The target was a Caudovirales tail fiber assembly protein from Pseudomonas, or possibly one domain of it.

Target sequence: MKYFARLEGGYVVERLDVDELPPFHESLRWVECEEDVQVGWYQSDASAPLVAPVISLSERGAAERQWRDIEISRVRWLCERHRDEVDLGLATTLSVEQFRELLIHVQALRDWPQSQVFPASEQRPVAPSWLAGAAQ

The binder was an 80-residue helical miniprotein.

Starting sequence: MRLERLRRKYRRFKRKYYRLKEKLERVVAETGSEESPEARRVDRRLERFSLRNYREVIRLYIEIQRLERREERRARRAAQ

The predicted pose of the binder on its target:
Amino acid sequence: MKYFARLEGGYVVERLDVDELPPFHESLRWVECEEDVQVGWYQSDASAPLVAPVISLSERGAAERQWRDIEISRVRWLCERHRDEVDLGLATTLSVEQFRELLIHVQALRDWPQSQVFPASEQRPVAPSWLAGAAQ
Amino acid sequence: MRLERLRRKYRRFKRKYYRLKEKLERVVAETGSEESPEARRVDRRLERFSLRNYREVIRLYIEIQRLERREERRARRAAQ
């Protein structure tokens, strides 16, 4: 049993454990590797060792989806309260403009996983500045 | 029977691959260059052939390997 990794741009994109690698054109870049090498590992150049990333893209994506779900849950409660206050004829906790900003933020959160910069945490949808005070 | 069918498919792939590879080697020898228009055309055919088929060929090879190991285990038990 031998261990192979297919590389694209220095990243391991596929693993194959076989007794013999089938013949393929050199554009399919396969290298023999250690058994512990995984998809997402990286080398800085062809002679450098393959090293594990600090956090995998899959793990980072999962963390960002969890953050998004928690944030939506929190802000959805504010939307529901506003609608209940209107239905009951009560003075609303949020202004009309704050409620509009909140709905825009909820939509941005729903779209976060489809963003071109997902899962970069530093590029998360930005909440309205007043939100932290209003969540009380 | 199933194993032999898979082996025939894999051998067909290898024959086609090496036929193109040998053609490329001949063209390179004839032109004295890997960069000639004819050598580049053959190399592109080999590339496209590999890209088109590689996933199926890998699945094929893995299944062949699995079945061969199963047959080896059965043969050892029968010889006890």
């Amino acid at each position: 049993m031998k261990y192979f990794a297919r590389l694209e741009g220095g990243y391991v994109v596929e693993r194959l454990d076989v007794d013999e690698l089938p013949p393929f054109h050199e554009s399919l870049r396969w290298v023999e590797c250690e058994e512990d090498v995984q998809v997402g590992w990286y080398q800085s150049d062809a002679s450098a060792p393959l090293v594990a990333p600090v956090i995998s893209l899959s793990e980072r994506g999962a963390a960002e989806r969890q953050w998004r779900d928690i944030e939506i849950s929190r802000v959805r409660w504010l939307c529901e309260r506003h609608r209940d206050e209107v239905d009951l004829g009560l003075a609303t906790t949020l202004s009309v403009e704050q409620f509009r900003e909140l709905l825009i933020h909820v939509q941005a959160l729903r779209d976060w996983p489809q963003s071109q910069v997902f899962p970069a945490s530093e590029q998360r949808p930005v909440a309205p500045s007043w939100l932290a005070g209003a969540a009380q | 029977m199933r194993l032999e069918r898979l082996r025939r498919k894999y051998r067909r792939f290898k024959r086609k691959y090496y036929r193109l590879k040998e053609k490329l080697e001949r063209v390179v020898a004839e032109t004295g260059s890997e960069e000639s228009p004819e050598a580049r055309r053959v190399d592109r055919r080999l590339e496209r052939f590999s890209l088109r088929n590689y996933r199926e060929v890998i699945r094929l090879y893995i299944e062949i390997q699995r079945l061969e190991r199963r047959e080896e285990r059965r043969a050892r038990r029968a010889a006890q």

The target's site comprised a loop running through P22, P23, F24, H25 and L28, and neighboring strands bearing R6, E14, L16, V18 and W30. Binder helix 1 lay against the loop, while helix 2 spanned both. All structures and binding effects were computed, not measured. Each candidate made replacements in the baseline, the best binder up to that point.

## Candidate 1: E47K

Binder E47, on helix 2, rested against target H25 and S27. With E47K, the modelled interaction stayed about the same. Lysine kept both contacts, suggesting that charge mattered little here.

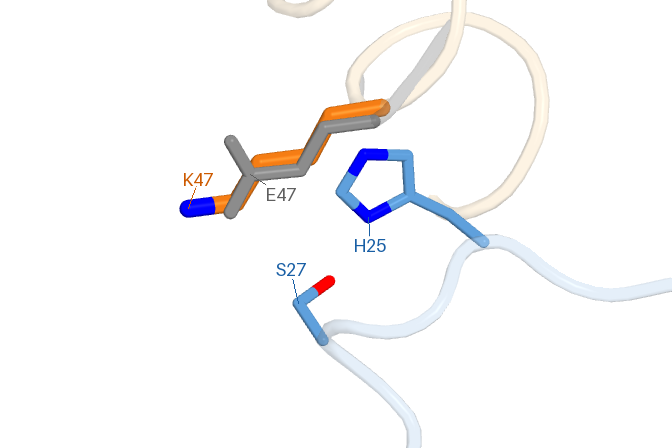
E47K beside target H25 and S27, with the old side chain gray, the new one orange and target residues blue. In every panel, a dashed line is a polar contact in that particular model; the text follows the consensus of the predictions, so the two can differ.

## Candidate 2: Y17F + D43F + I58R

Binder Y17 touched target P23 and F24, hydrogen-bonding to the latter's backbone; D43 hydrogen-bonded to target H25; and I58 sat against target L16, F24 and W30. The calculation strongly disfavored the combination. No reliable pose emerged. A charge in that hydrophobic patch was a plausible cause, but was not tested alone.

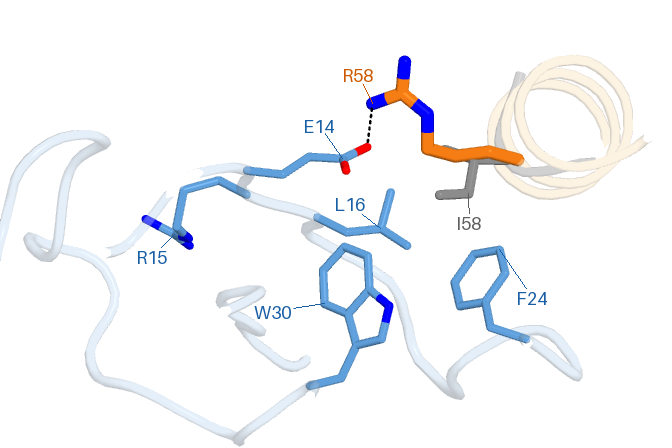
I58R near target L16, F24 and W30.

## Candidate 3: Y18W + L46I + S50A

Binder Y18 touched target P23, while L46 and S50 lay against target H25, with S50 hydrogen-bonding to its backbone. This candidate came out far behind in the prediction and had no dependable pose. Losing the serine hydroxyl may have contributed, as may the other replacements.

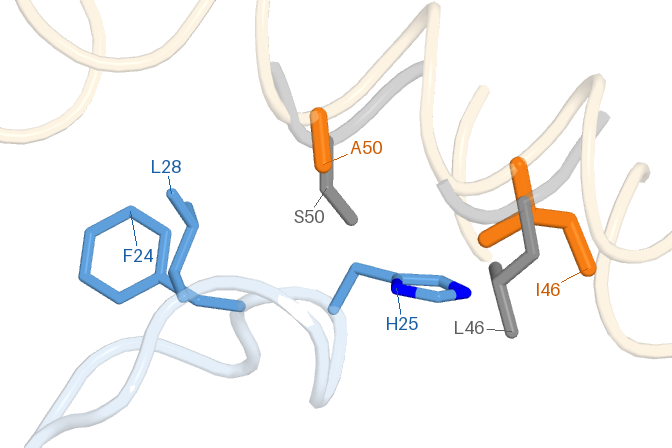
S50A and L46I near target F24, H25 and L28.

## Candidate 4: F13L + L46A + I58Y

Binder F13 contacted target P23 and F24, L46 contacted target H25, and I58 occupied the hydrophobic patch. The set was predicted to be very harmful, leaving the binder's placement uncertain. Shrinking two side chains while enlarging a third may have spoiled the fit.

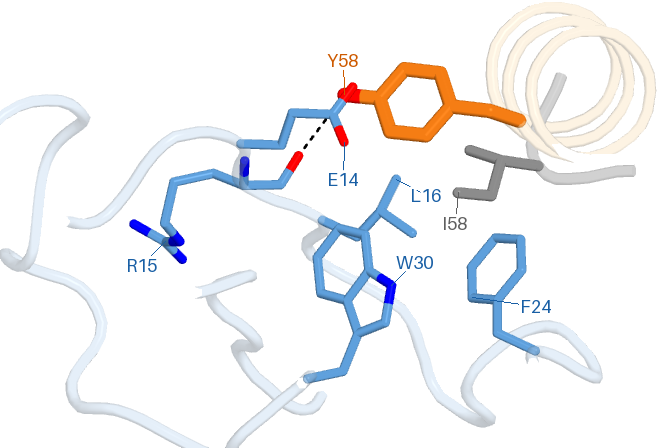
I58Y near target L16, F24 and W30.

## Candidate 5: Y17F + S50T + Q65V

Binder Y17, S50 and Q65 hydrogen-bonded to the target backbone at F24, H25 and D19, respectively. The predicted result was a tie with the baseline. F17 kept only its packing, T50 kept its bond and also reached target F24 and L28, and V65 lost steady contact. Gains and losses may have cancelled.

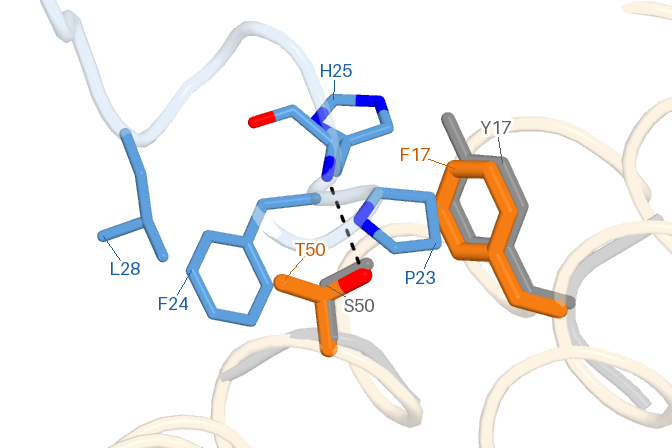
S50T and Y17F beside target P23, F24, H25 and L28.

## Candidate 6: Y10F

Binder Y10, on helix 1, leaned on target P22. Removing its hydroxyl weakened the modelled interaction. F10 still touched P22, and although binder I58 lost target W30, the contacts offered no clear explanation.

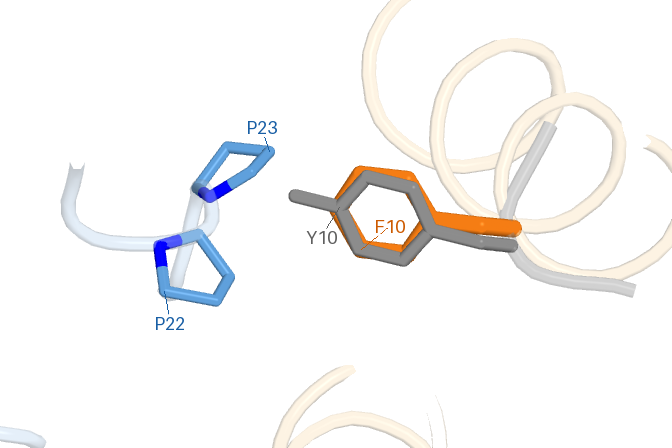
Y10F near target P22 and P23.

## Candidate 7: I58Y

Here I58, the binder's contact with target L16, F24 and W30, was replaced alone. Tyrosine was disfavored by the calculation. It hydrogen-bonded to the backbone of target R15 but lost F24, while binder F13 and V57 lost loop contacts. The larger ring probably displaced the surrounding packing.

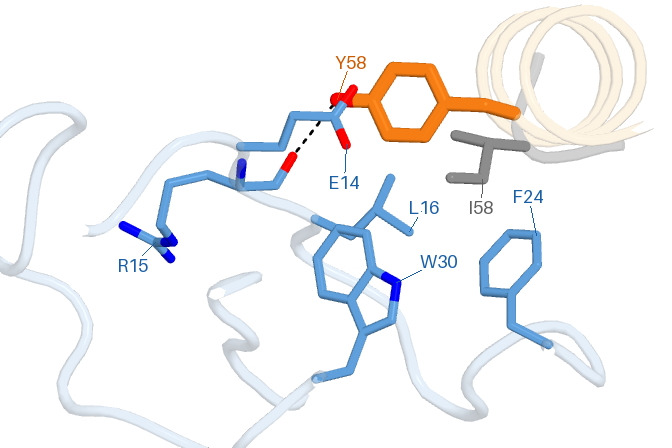
I58Y among target R15, L16, F24 and W30.

## Candidate 8: S50T

Binder S50 touched target H25 and hydrogen-bonded to its backbone. S50T came out ahead in the prediction and became the baseline. Threonine preserved the bond and added packing against target F24 and L28, although binder Y54 lost its bond to target E14. The extra methyl group likely filled space beside the loop.

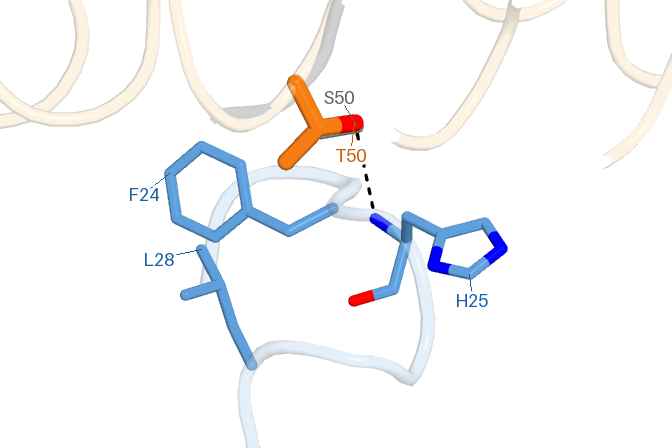
S50T beside target F24, H25 and L28.

## Candidate 9: L46Q + Y61L + Q65L

In the new baseline, binder L46 touched target H25, Y61 lay on target V18 and P22 and bonded to the E20 backbone, and Q65 bonded to the backbone of target D17 and D19. The modelled interaction became much weaker, with no trustworthy pose. Leucine side chains cannot hydrogen-bond, but no single cause could be identified.

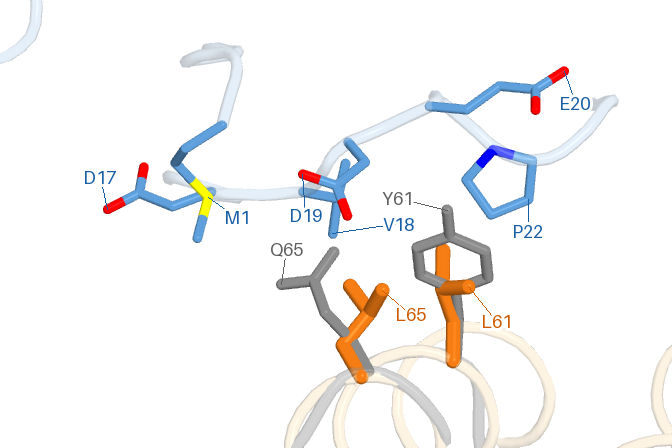
Y61L and Q65L, laid onto the earlier design's pose, near target D17, V18, D19, E20 and P22.

## Candidate 10: Q65E

Besides making its backbone bonds, binder Q65 touched target V18. Glutamate was predicted to be harmful. It kept V18 and the bond to target D19 but lost D17. Its negative charge, now close to D19, probably caused repulsion.

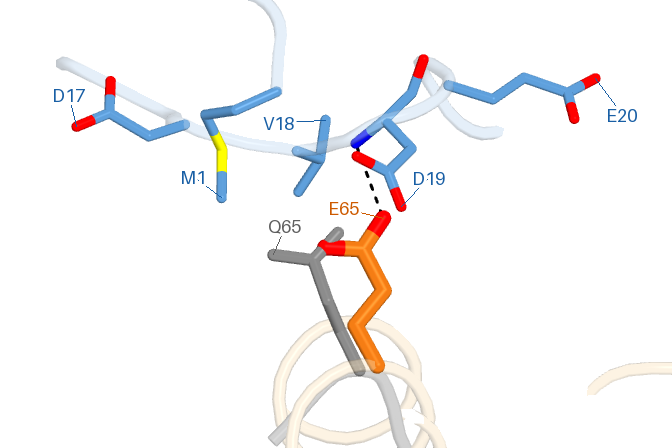
Q65E near target D17, V18 and D19.

## Candidate 11: Q65R

The same glutamine, bonded to the backbone of target D17 and D19, became arginine. The prediction placed this candidate behind. R65 formed a salt bridge with D19 but gave up the backbone bonds and V18, which were apparently worth more than the charge pair.

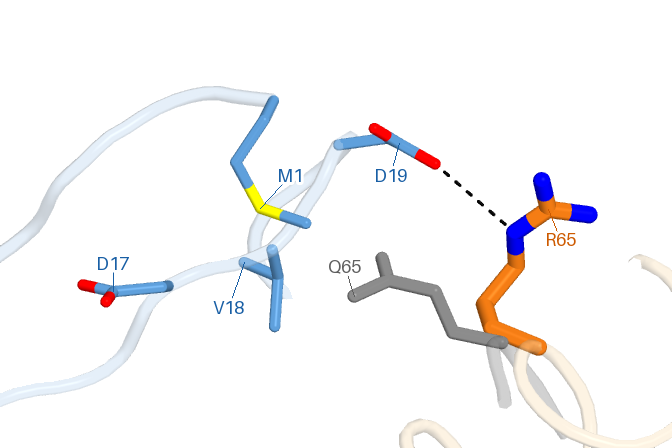
Q65R near target D17, V18 and D19.

## Candidate 12: E47L + Q65R + R69K

Binder E47 touched target H25 and S27, Q65 held the target backbone, and R69 formed a salt bridge with target D19. The calculation disfavored these replacements. L47 retained only H25, R65 paired with D19, and K69 merely grazed target M1. Q65R alone had been unfavorable, so the others' effects remained unclear.

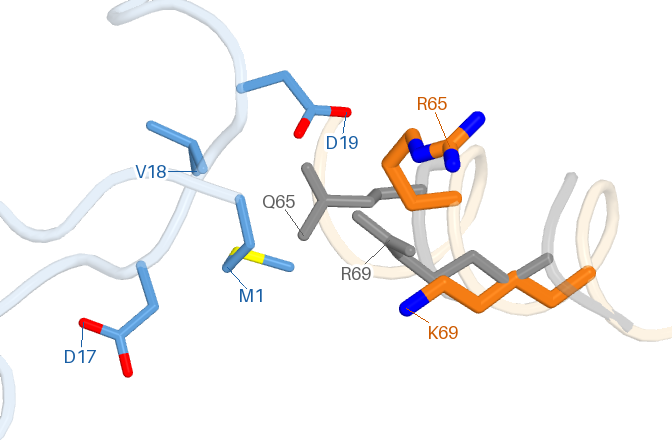
Q65R and R69K near target M1, D17, V18 and D19.

## Candidate 13: E47K

Binder E47, still against target H25 and S27, was now replaced in the presence of T50. The change was predicted to be harmless, though no improvement. Both contacts survived, presumably because either long side chain could supply the packing.

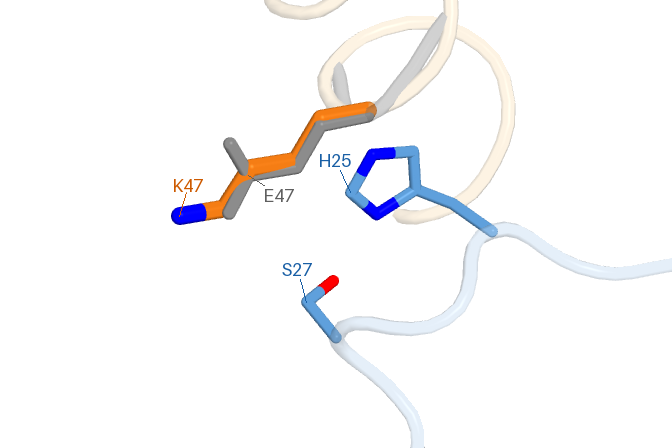
E47K beside target H25 and S27.

## Candidate 14: Y17F

Binder Y17 covered target P23 and F24 and hydrogen-bonded to the F24 backbone. Phenylalanine came out level in the prediction. The ring kept both packing contacts, so the lost bond seemed dispensable. The baseline retained tyrosine.

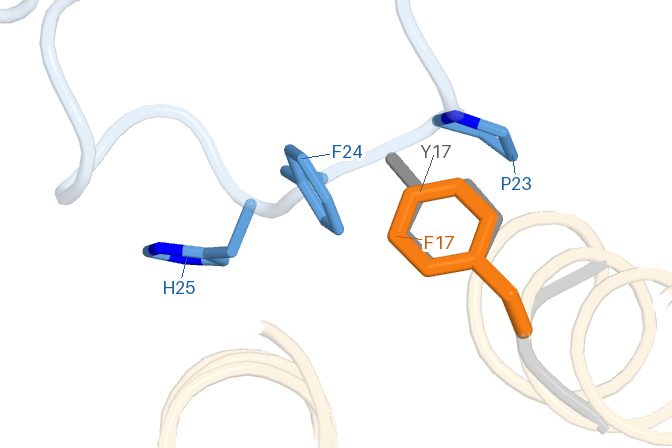
Y17F near target P23, F24 and H25.

## Candidate 15: M1S + E47K + Q65V

Binder M1 had no steady target contact, E47 touched target H25 and S27, and Q65 bonded to target D17 and D19. The modelled interaction got weaker. S1 and V65 made no lasting contacts, K47 kept its partners, and binder Y61 and R69 lost their bonds to the target. Since E47K alone was neutral, Q65V was the likeliest cause.

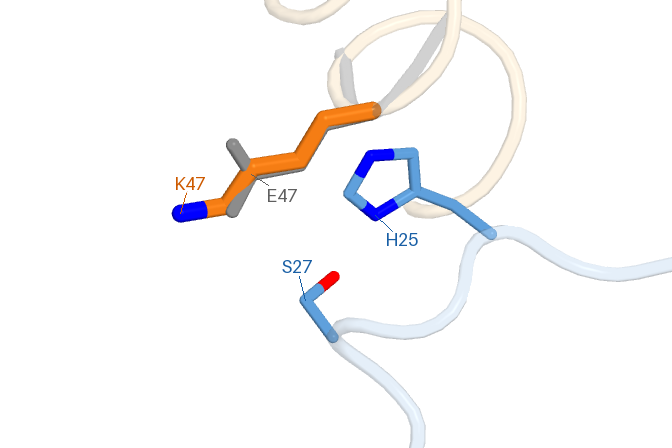
E47K near target H25 and S27, with the old binder laid onto the new pose.

## Candidate 16: F13Y + L46V + Y61H

Binder F13 touched target P23 and F24, L46 touched target H25, and Y61 met target V18, E20 and P22. The calculation showed no clear preference, so the baseline stood. Y13 lost F24 but hydrogen-bonded to the P23 backbone, while V46 and H61 kept their predecessors' contacts, which may explain the tie.

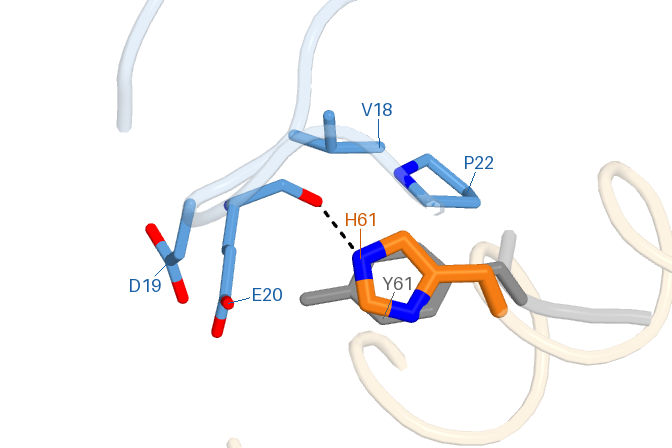
Y61H near target V18, E20 and P22.

## Candidate 17: F13Y + Y17F + Y61V

Binder F13 and Y17 lay over target P23 and F24, and Y61 packed against target V18 and P22 while bonding to E20. Together, the replacements were predicted to be helpful, and all entered the baseline. Y13 bonded to the P23 backbone, while F17 and V61 kept their packing without hydrogen bonds. Binder E47 and Y54 gained bonds to target S27 and E14, though some packing elsewhere was lost. The compact valine may have let the helices settle better, but no replacement could be credited individually.

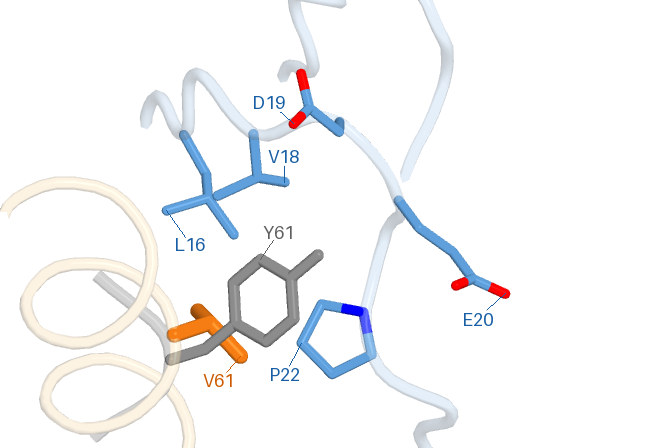
Y61V near target L16, V18, E20 and P22.

## Candidate 18: Y13D + F17I + V61T

Binder Y13 bonded to target P23, F17 covered target P23 and F24, and V61 touched target V18 and P22. This combination fell behind in the prediction. D13 lost steady contact, I17 kept its partners, and T61 exchanged P22 for target L16. Binder Y10 and K14 also left the prolines, suggesting a looser hold on the loop.

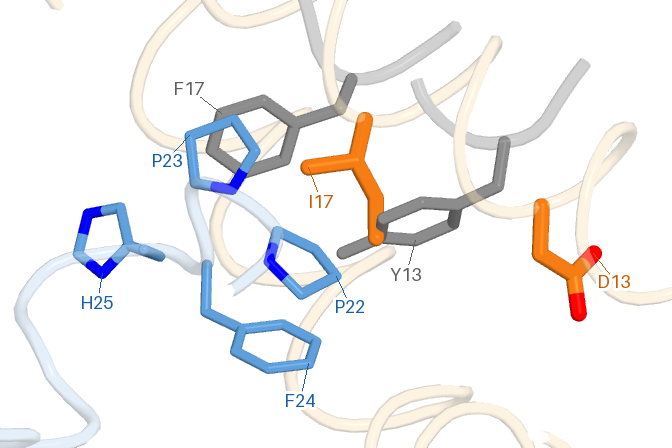
F17I and Y13D near target P22, P23, F24 and H25.

## The resulting design

Candidate 17 was the best overall, carrying F13Y + Y17F + S50T + Y61V. It came out far ahead of the start in the prediction, with a confidently modelled interface.

Final sequence: MRLERLRRKYRRYKRKFYRLKEKLERVVAETGSEESPEARRVDRRLERFTLRNYREVIRLVIEIQRLERREERRARRAAQ

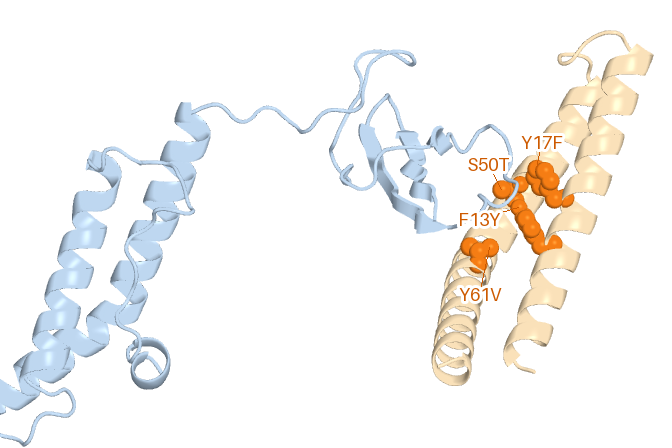
The final complex, with the target pale blue, the binder pale orange and side chains differing from the start as orange spheres.

The predictions favored covering target P22 to F24 with aromatic binder residues: tyrosine at 10 and 13, and tyrosine or phenylalanine at 17. At binder position 50, they favored threonine, which both packed and bonded to the target H25 backbone. Position 47 accepted either charge.

Toward the target's strands, the favored binder had isoleucine at 58 against L16 and F24, valine at 61 against V18 and P22, and neutral glutamine at 65 bonding to the backbone of D17 and D19. Binder Y54, which bonded to target R6 and E14, was never varied, and R69, paired with target D19, was never varied alone. The calculations argued against phenylalanine at 10, a bulky ring at 58 and either charge at 65, and, less certainly, against removing the ring at 13 or the hydroxyl at 50.